# Nanobody substitutions against 8-oxo-dGTP diphosphatase

The target is 8-oxo-dGTP diphosphatase from Acidobacteriota: MREEPQDRVDIALAIPYRDGRFLVARRAEGLHLAGHWEFPGGKVEPGEEPAVAARRELTEETGLIAGELEPLVVVLHDYTEAPLRFHVFVARDPGGDVSMDSTREHKWLALEELKTLPMPAANAQMLRALRWRVGGR

The starting nanobody, numbered sequentially along its chain: QVQLVESGGGLVQAEGSLRLSCLVSGDISMYYTLGWYRQAPGKQREFVARIKDTGIIKYADSVRGRFTISKDNSKKTLYLQMGSLQPEDTAVYYCRLDGAPDYWGQGTQVTVSS

Predicted complex (target, then binder):
Amino acid sequence: MREEPQDRVDIALAIPYRDGRFLVARRAEGLHLAGHWEFPGGKVEPGEEPAVAARRELTEETGLIAGELEPLVVVLHDYTEAPLRFHVFVARDPGGDVSMDSTREHKWLALEELKTLPMPAANAQMLRALRWRVGGR
Amino acid sequence: QVQLVESGGGLVQAEGSLRLSCLVSGDISMYYTLGWYRQAPGKQREFVARIKDTGIIKYADSVRGRFTISKDNSKKTLYLQMGSLQPEDTAVYYCRLDGAPDYWGQGTQVTVSS
Repeated sequence: MREEPQDRVDIALAIPYRDGRFLVARRAEGLHLAGHWEFPGGKVEPGEEPAVAARRELTEETGLIAGELEPLVVVLHDYTEAPLRFHVFVARDPGGDVSMDSTREHKWLALEELKTLPMPAANAQMLRALRWRVGGR
Repeated sequence: QVQLVESGGGLVQAEGSLRLSCLVSGDISMYYTLGWYRQAPGKQREFVARIKDTGIIKYADSVRGRFTISKDNSKKTLYLQMGSLQPEDTAVYYCRLDGAPDYWGQGTQVTVSS
């Protein structure tokens, strides 16, 4: 017996990790969850694998270049318009320097600093997974 | 439940300018892309420009340097400033919200005469 999964929009996130710190960027005014902090990422395109999308979105949004991405967690979360499926990866020691729109506030923060930021609700599971990944257990 | 309404199309002479607007009504979530597409008579609909909710912009090669896409989040409006228009820019221009689900406007005619 085969179950059909609920139609979800697949989102790929690449969490840059360099020198003990993670890159986050602040959502602009006027957007849903304005002022909240988020990881680089976006929609998985038709026919595209989530890891490929995560790498593409990372470079498009930040200029950083990742090699192999480390799978972190898959998170299901429903926002107002549509149910989402987050494919979350870590981009360890990405190449290049951050090159983002000067109007986008961004920071490299340690995990404990991230926990104090306003972030979208789906990120709680991601932060727990990051603690495990980088805490060496 | 999202609706897209384009405006600003019309007839213009070559080398002229037009500004298209697309009013977005309804609730929009995260991870959306707003964009412009166009369809000339006898051709397939083609990409013109897009802007992600994060502000990342992409243009088709044929319009780079001549067209400028922008958005006003507070007015929920997408814009396309078209300059240096040529007869080959003649098409119906469509606004698109590439979210879940996908939404299209009704289109606005742009006609460029030589």

All structures and binding changes here are computed predictions, and none has been checked by experiment.

## Design 1: M30I and T54N

With M30I and T54N, predicted binding is about level with the starting sequence, which remains the reference. In CDR1, Ile30 keeps methionine's contacts with target Arg27 and His32 but trades Tyr79 and Pro120 for Leu33. In CDR2, Thr54 lies against target Arg104, whereas Asn54 hydrogen-bonds to target Glu38 and Glu61. Gains and losses may cancel.

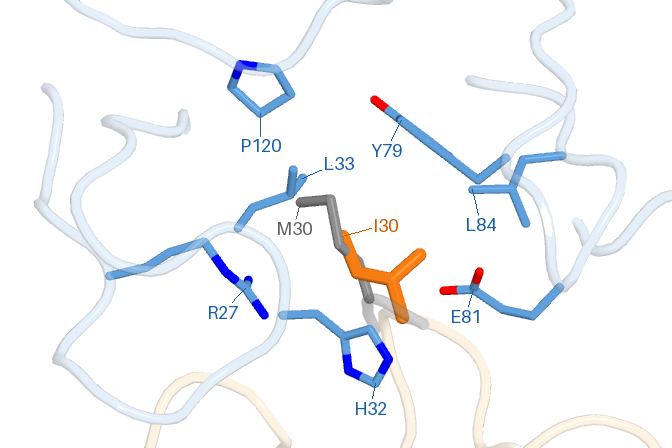
M30I near target Arg27, His32 and Leu33, with the old side chain gray, the new one orange and target residues blue. Each close-up shows one of several predicted models, with close polar atoms joined by dashes; a bond that most other predictions lack is treated as absent in the text.

## Design 2: A100I

A100I comes out ahead in the prediction and becomes the reference. In CDR3, Ala100 only grazes target Val9, Glu81 and Ala82, while isoleucine settles against Val9 and Ala82. The larger hydrophobic side chain probably covers this nonpolar patch better, outweighing a lost contact between binder Tyr32 and target Leu31.

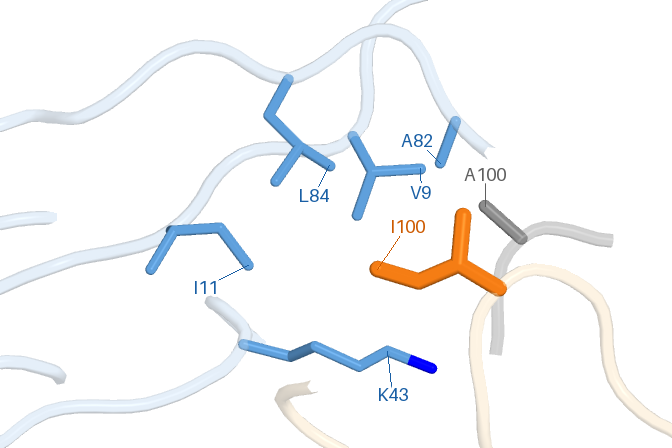
A100I beside target Val9, Ile11 and Ala82.

## Design 3: Y32N and T54P

The calculation strongly disfavors Y32N with T54P, and both are dropped. In the reference, Tyr32 skims target Leu31 and Thr54 rests on target Glu61. The variant cannot be placed reliably, so its contacts are unknown. Losing an aromatic ring or constraining CDR2 with proline could each be responsible.

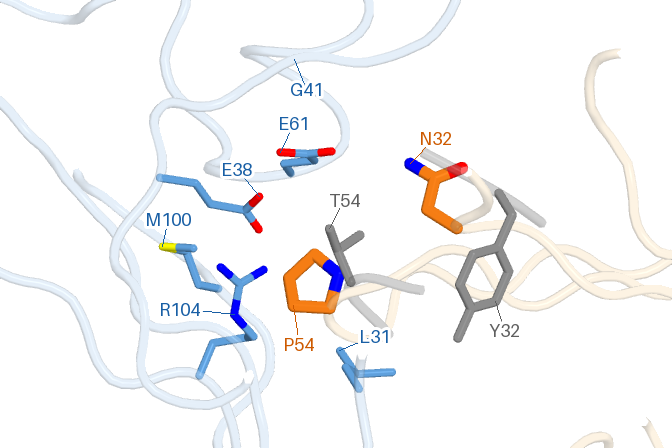
T54P and Y32N laid onto the earlier design's pose, near target Leu31, Glu38 and Glu61.

## Design 4: S29L

S29L gives a poorer predicted binder and is not kept. Ser29 in CDR1 brushes target Arg27 and His32, whereas leucine reaches His32, Tyr79, Ala82 and Leu84. Its CDR1 neighbors gain contacts too, although framework Asn73 loses target Leu31. The contacts do not explain the decline: touching more of the target need not improve a design.

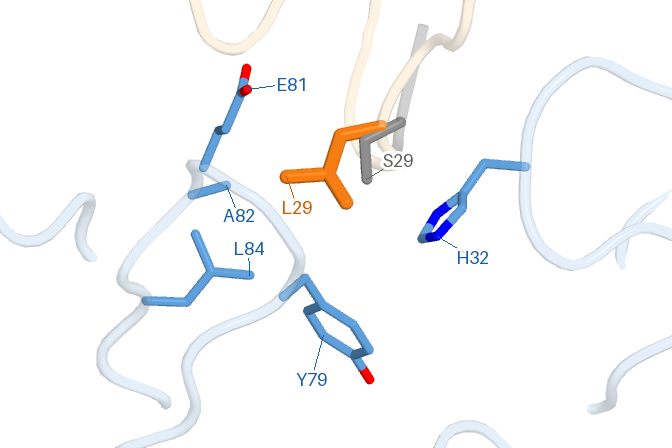
S29L among target His32, Tyr79, Ala82 and Leu84.

## Design 5: Y31F and G99H

Together, Y31F and G99H fall far behind in the prediction, and the reference stands. Tyr31 sits on target Ile11, Leu84 and Phe86, and the Gly99 backbone hydrogen-bonds to target Lys43. No trustworthy arrangement emerges for the variant. The tyrosine hydroxyl may matter, or histidine may not fit where glycine does.

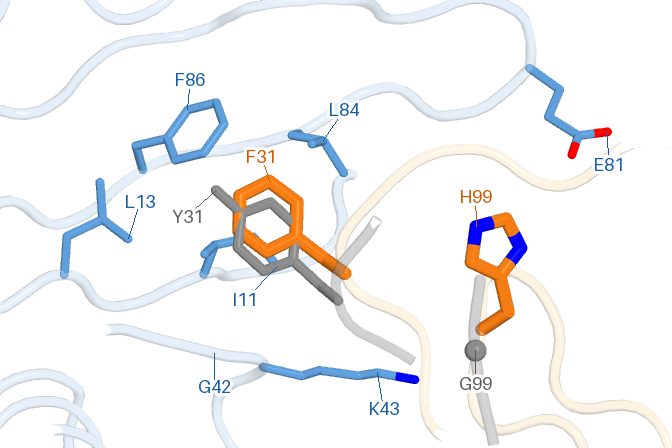
Y31F and G99H near target Ile11, Lys43, Leu84 and Phe86.

## Design 6: G55E and I100L

Combining G55E and I100L yields a much poorer predicted binder, so neither is retained. Gly55 in CDR2 lies at the edge of target Asp101, and Ile100 covers target Val9 and Ala82. The variant's position on the target is uncertain. Glutamate might be repelled by Asp101, or leucine's different branching might fit badly.

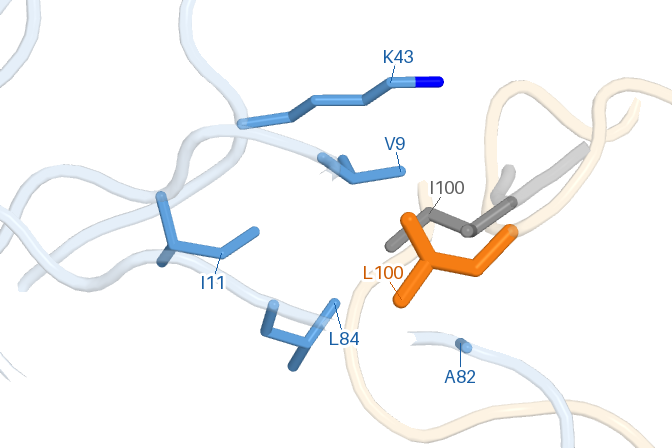
I100L beside target Val9, Ile11 and Ala82.

## Design 7: I28V and D102L

I28V with D102L is disfavored by the calculation and set aside. Residue 28 just reaches target His32 either way. Asp102 in CDR3 is marginally near target Lys43, while leucine makes no lasting contact. Removing a negative charge near that lysine may cost something, but contacts gained by binder Tyr31, Tyr32 and Lys52 leave the result poorly explained.

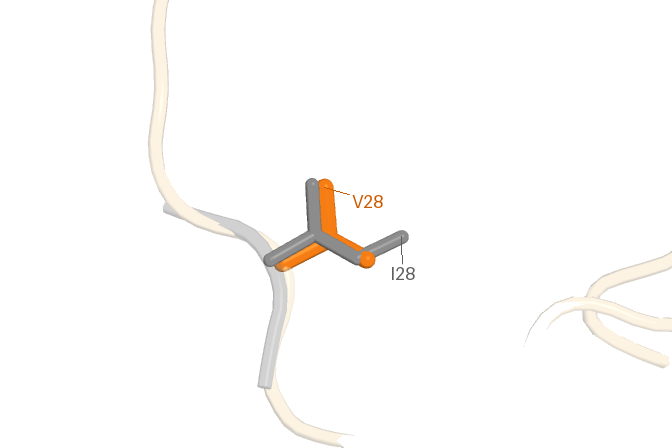
I28V, with no target residue close enough to be drawn.

## Design 8: T54D and D98W

T54D and D98W put the design well behind in the prediction, and both are discarded. In the reference, Thr54 touches target Glu61, and Asp98 forms a salt bridge with target Lys43, though close to Glu45. The modelled complex is too uncertain to read. Aspartate 54 would face acidic residues and tryptophan would remove the bridge, so either could hurt.

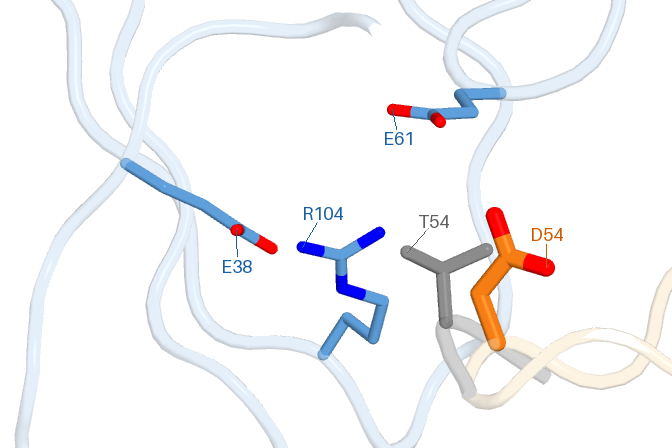
T54D near target Glu38, Glu61 and Arg104.

## Design 9: D53R and I100E

The calculation barely separates D53R with I100E from the reference, which stays. Asp53's salt bridge to target Arg27 becomes a like-charge encounter, but the new arginine bridges to target Glu38 and Glu61 and hydrogen-bonds to the Gly41 backbone. Glu100 keeps target Val9 and loses Ala82, while binder Lys52 and Ile56 let go of Glu61. The new bridges may offset these losses.

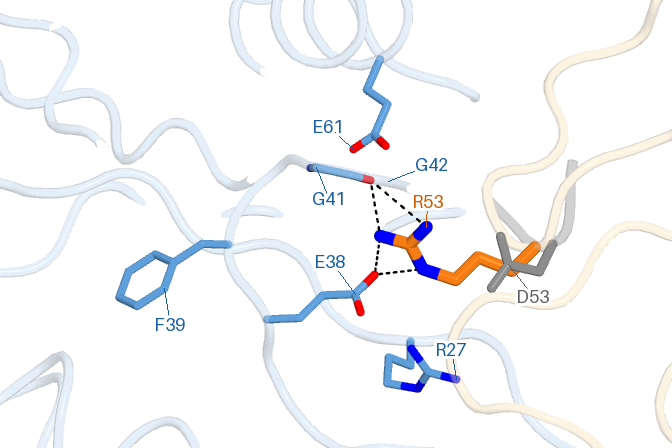
D53R among target Arg27, Glu38, Gly41 and Glu61.

## Design 10: Y32W and T54R

Y32W with T54R is a better predicted binder and takes over as the reference. Tryptophan lies against target Leu31, which tyrosine only skimmed. Where Thr54 simply touched target Glu61, Arg54 forms salt bridges with Glu38 and Glu61 and hydrogen-bonds to the backbone of Phe39 and Gly41. Binder Lys52 shifts from target Glu61 to Glu60.

A long, positive side chain appears to suit this acidic site despite target Arg27 and Arg104 nearby, though this design alone cannot divide the credit.

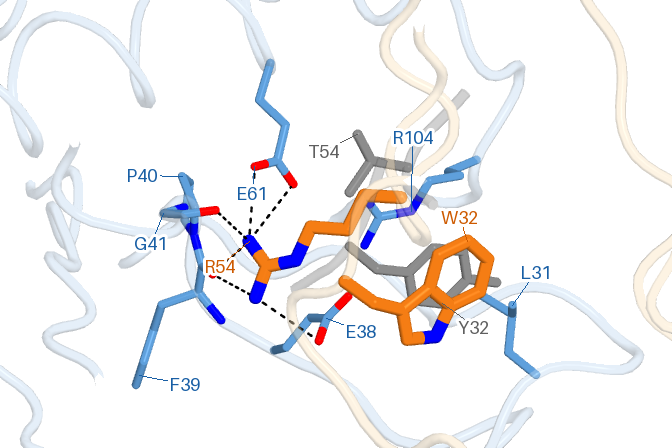
T54R and Y32W with target Leu31, Glu38, Phe39, Gly41 and Glu61.

## Design 11: I56T and P101A

The calculation favors I56T with P101A, making this the new reference. Thr56 touches target Glu60 and Glu61 just as isoleucine did, and neither proline nor alanine at 101 holds a persistent contact. Elsewhere, binder Arg54 gains a backbone hydrogen bond to target Arg104, while Asp98 loses one to target Lys43. The contacts offer no clear explanation, though polar threonine may be more comfortable beside glutamates.

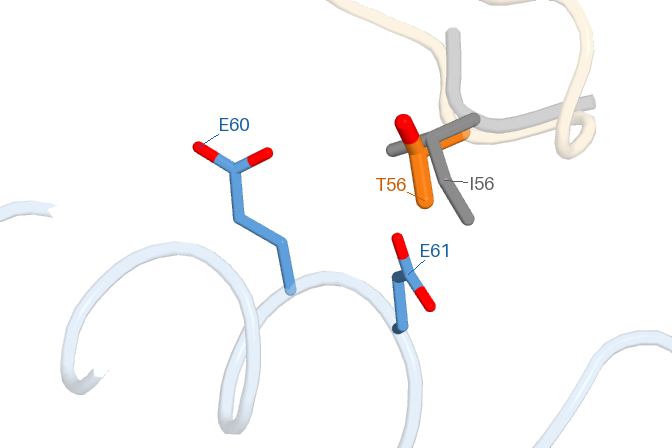
I56T beside target Glu60 and Glu61.

## Design 12: S29G and Y31M

S29G with Y31M comes out behind in the prediction and is not adopted. Residue 29 stays peripheral. Tyr31 spans target Ile11, Gly42, Lys43, Leu84 and Phe86, of which methionine retains only Ile11, and binder Ile100 loses target Val9. A flexible chain probably covers this surface less well than a ring, although glycine may also loosen CDR1.

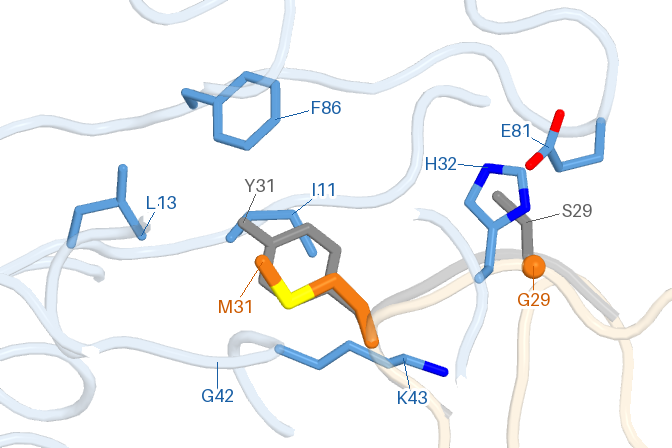
Y31M and S29G near target Ile11, His32, Lys43 and Phe86.

## Design 13: R54L

R54L is a far poorer predicted binder, so arginine stays. Leucine touches target Glu38 and Arg104 and keeps the backbone hydrogen bond to Arg104. It cannot make the salt bridges to Glu38 and Glu61 or the side-chain hydrogen bonds to the Phe39 and Gly41 backbone. Nonpolar bulk appears to be no replacement for that network.

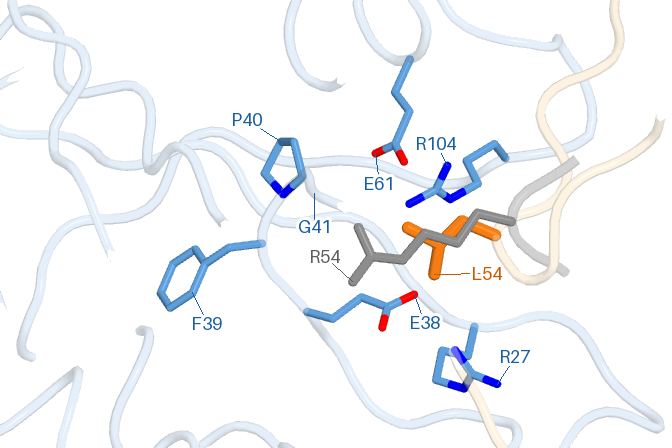
R54L among target Glu38, Phe39, Gly41 and Glu61.

## Design 14: R54N

R54N is heavily disfavored by the calculation and is left behind. Asparagine hydrogen-bonds to target Glu61 and touches Arg104, but the salt bridges and the bonds to Phe39 and Gly41 disappear. Polarity alone seems insufficient. Together with the leucine result, this points to arginine's charge and reach.

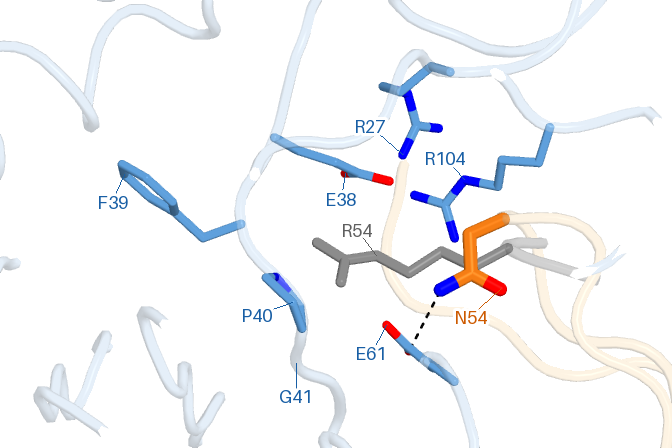
R54N near target Glu38, Glu61 and Arg104.

## Design 15: D27N

D27N leaves predicted binding essentially unchanged, and the reference is kept. Neither aspartate nor asparagine at this CDR1 position engages the target consistently, which probably explains why removing the charge matters little.

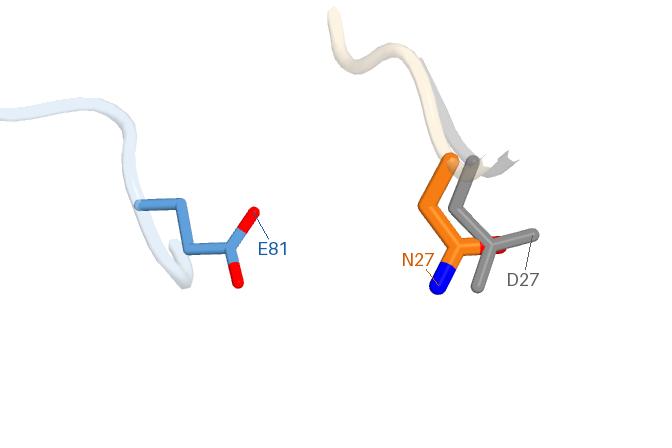
D27N near target Glu81.

## Design 16: D27R

D27R roughly ties with the reference in the prediction and is not carried forward. Arginine, like aspartate, finds no stable partner, and binder Met30 loses target Leu33 without evident cost. Position 27 seems indifferent to charge.

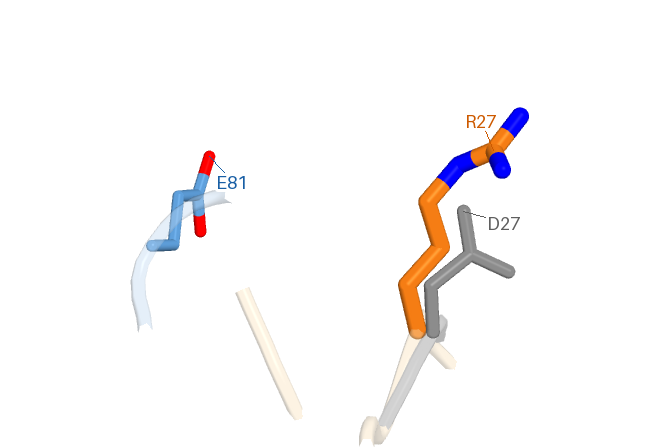
D27R near target Glu81.

## Design 17: D53S

With D53S, the design drops far behind in the prediction, so aspartate is retained. Serine gives up the salt bridge to target Arg27 and merely brushes Leu31. Binder Met30 rearranges its contacts, and Ile100 loses target Val9. The missing bridge is the likely cause: arginine at 53 also broke it in design 9, but formed other bridges, whereas serine forms none.

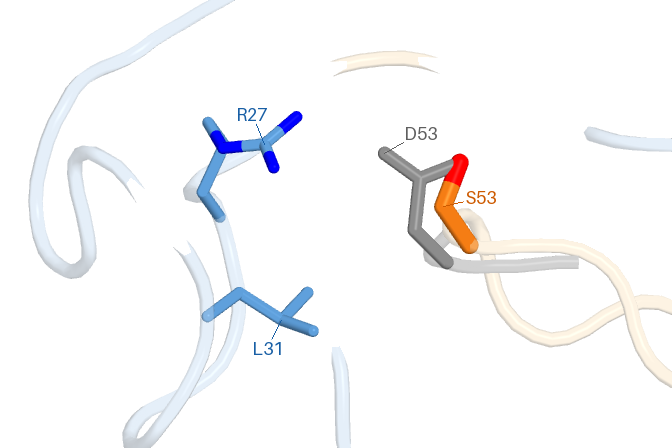
D53S near target Arg27 and Leu31.

## What the predictions favor

The best design overall is design 11, which carries Y32W, T54R, I56T, A100I and P101A. It is a far better predicted binder than the start, with a confidently modelled interface.

Its sequence: QVQLVESGGGLVQAEGSLRLSCLVSGDISMYWTLGWYRQAPGKQREFVARIKDRGTIKYADSVRGRFTISKDNSKKTLYLQMGSLQPEDTAVYYCRLDGIADYWGQGTQVTVSS

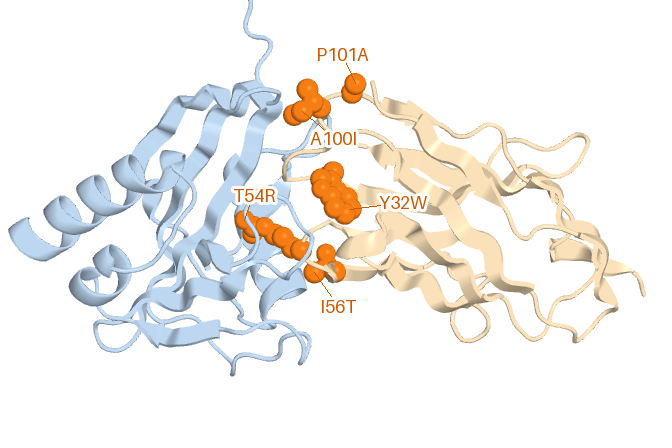
The final complex, with the target pale blue, the binder pale orange and side chains that differ from the start as orange spheres.

The predictions favor a CDR2 that matches the target's charges. The clearest preferences are arginine at 54, reaching target Glu38, Glu61 and the Phe39 and Gly41 backbone, and aspartate at 53, paired with target Arg27. Binder Arg50 and Lys52 add bridges to target Glu60, and Lys52 to Glu57, while in CDR3 Asp98 and the Gly99 backbone hold target Lys43. These positions were never varied alone.

Around the charges, the calculation favors fitted hydrophobic cover: isoleucine at 100 over target Val9 and Ala82 and, on evidence from paired substitutions only, tyrosine at 31 over target Ile11, Leu84 and Phe86 and tryptophan at 32 against target Leu31. Position 27 tolerates either charge or none.

The predictions argue against leucine or asparagine in place of Arg54, serine in place of Asp53, and leucine at 29, however many contacts it appears to add.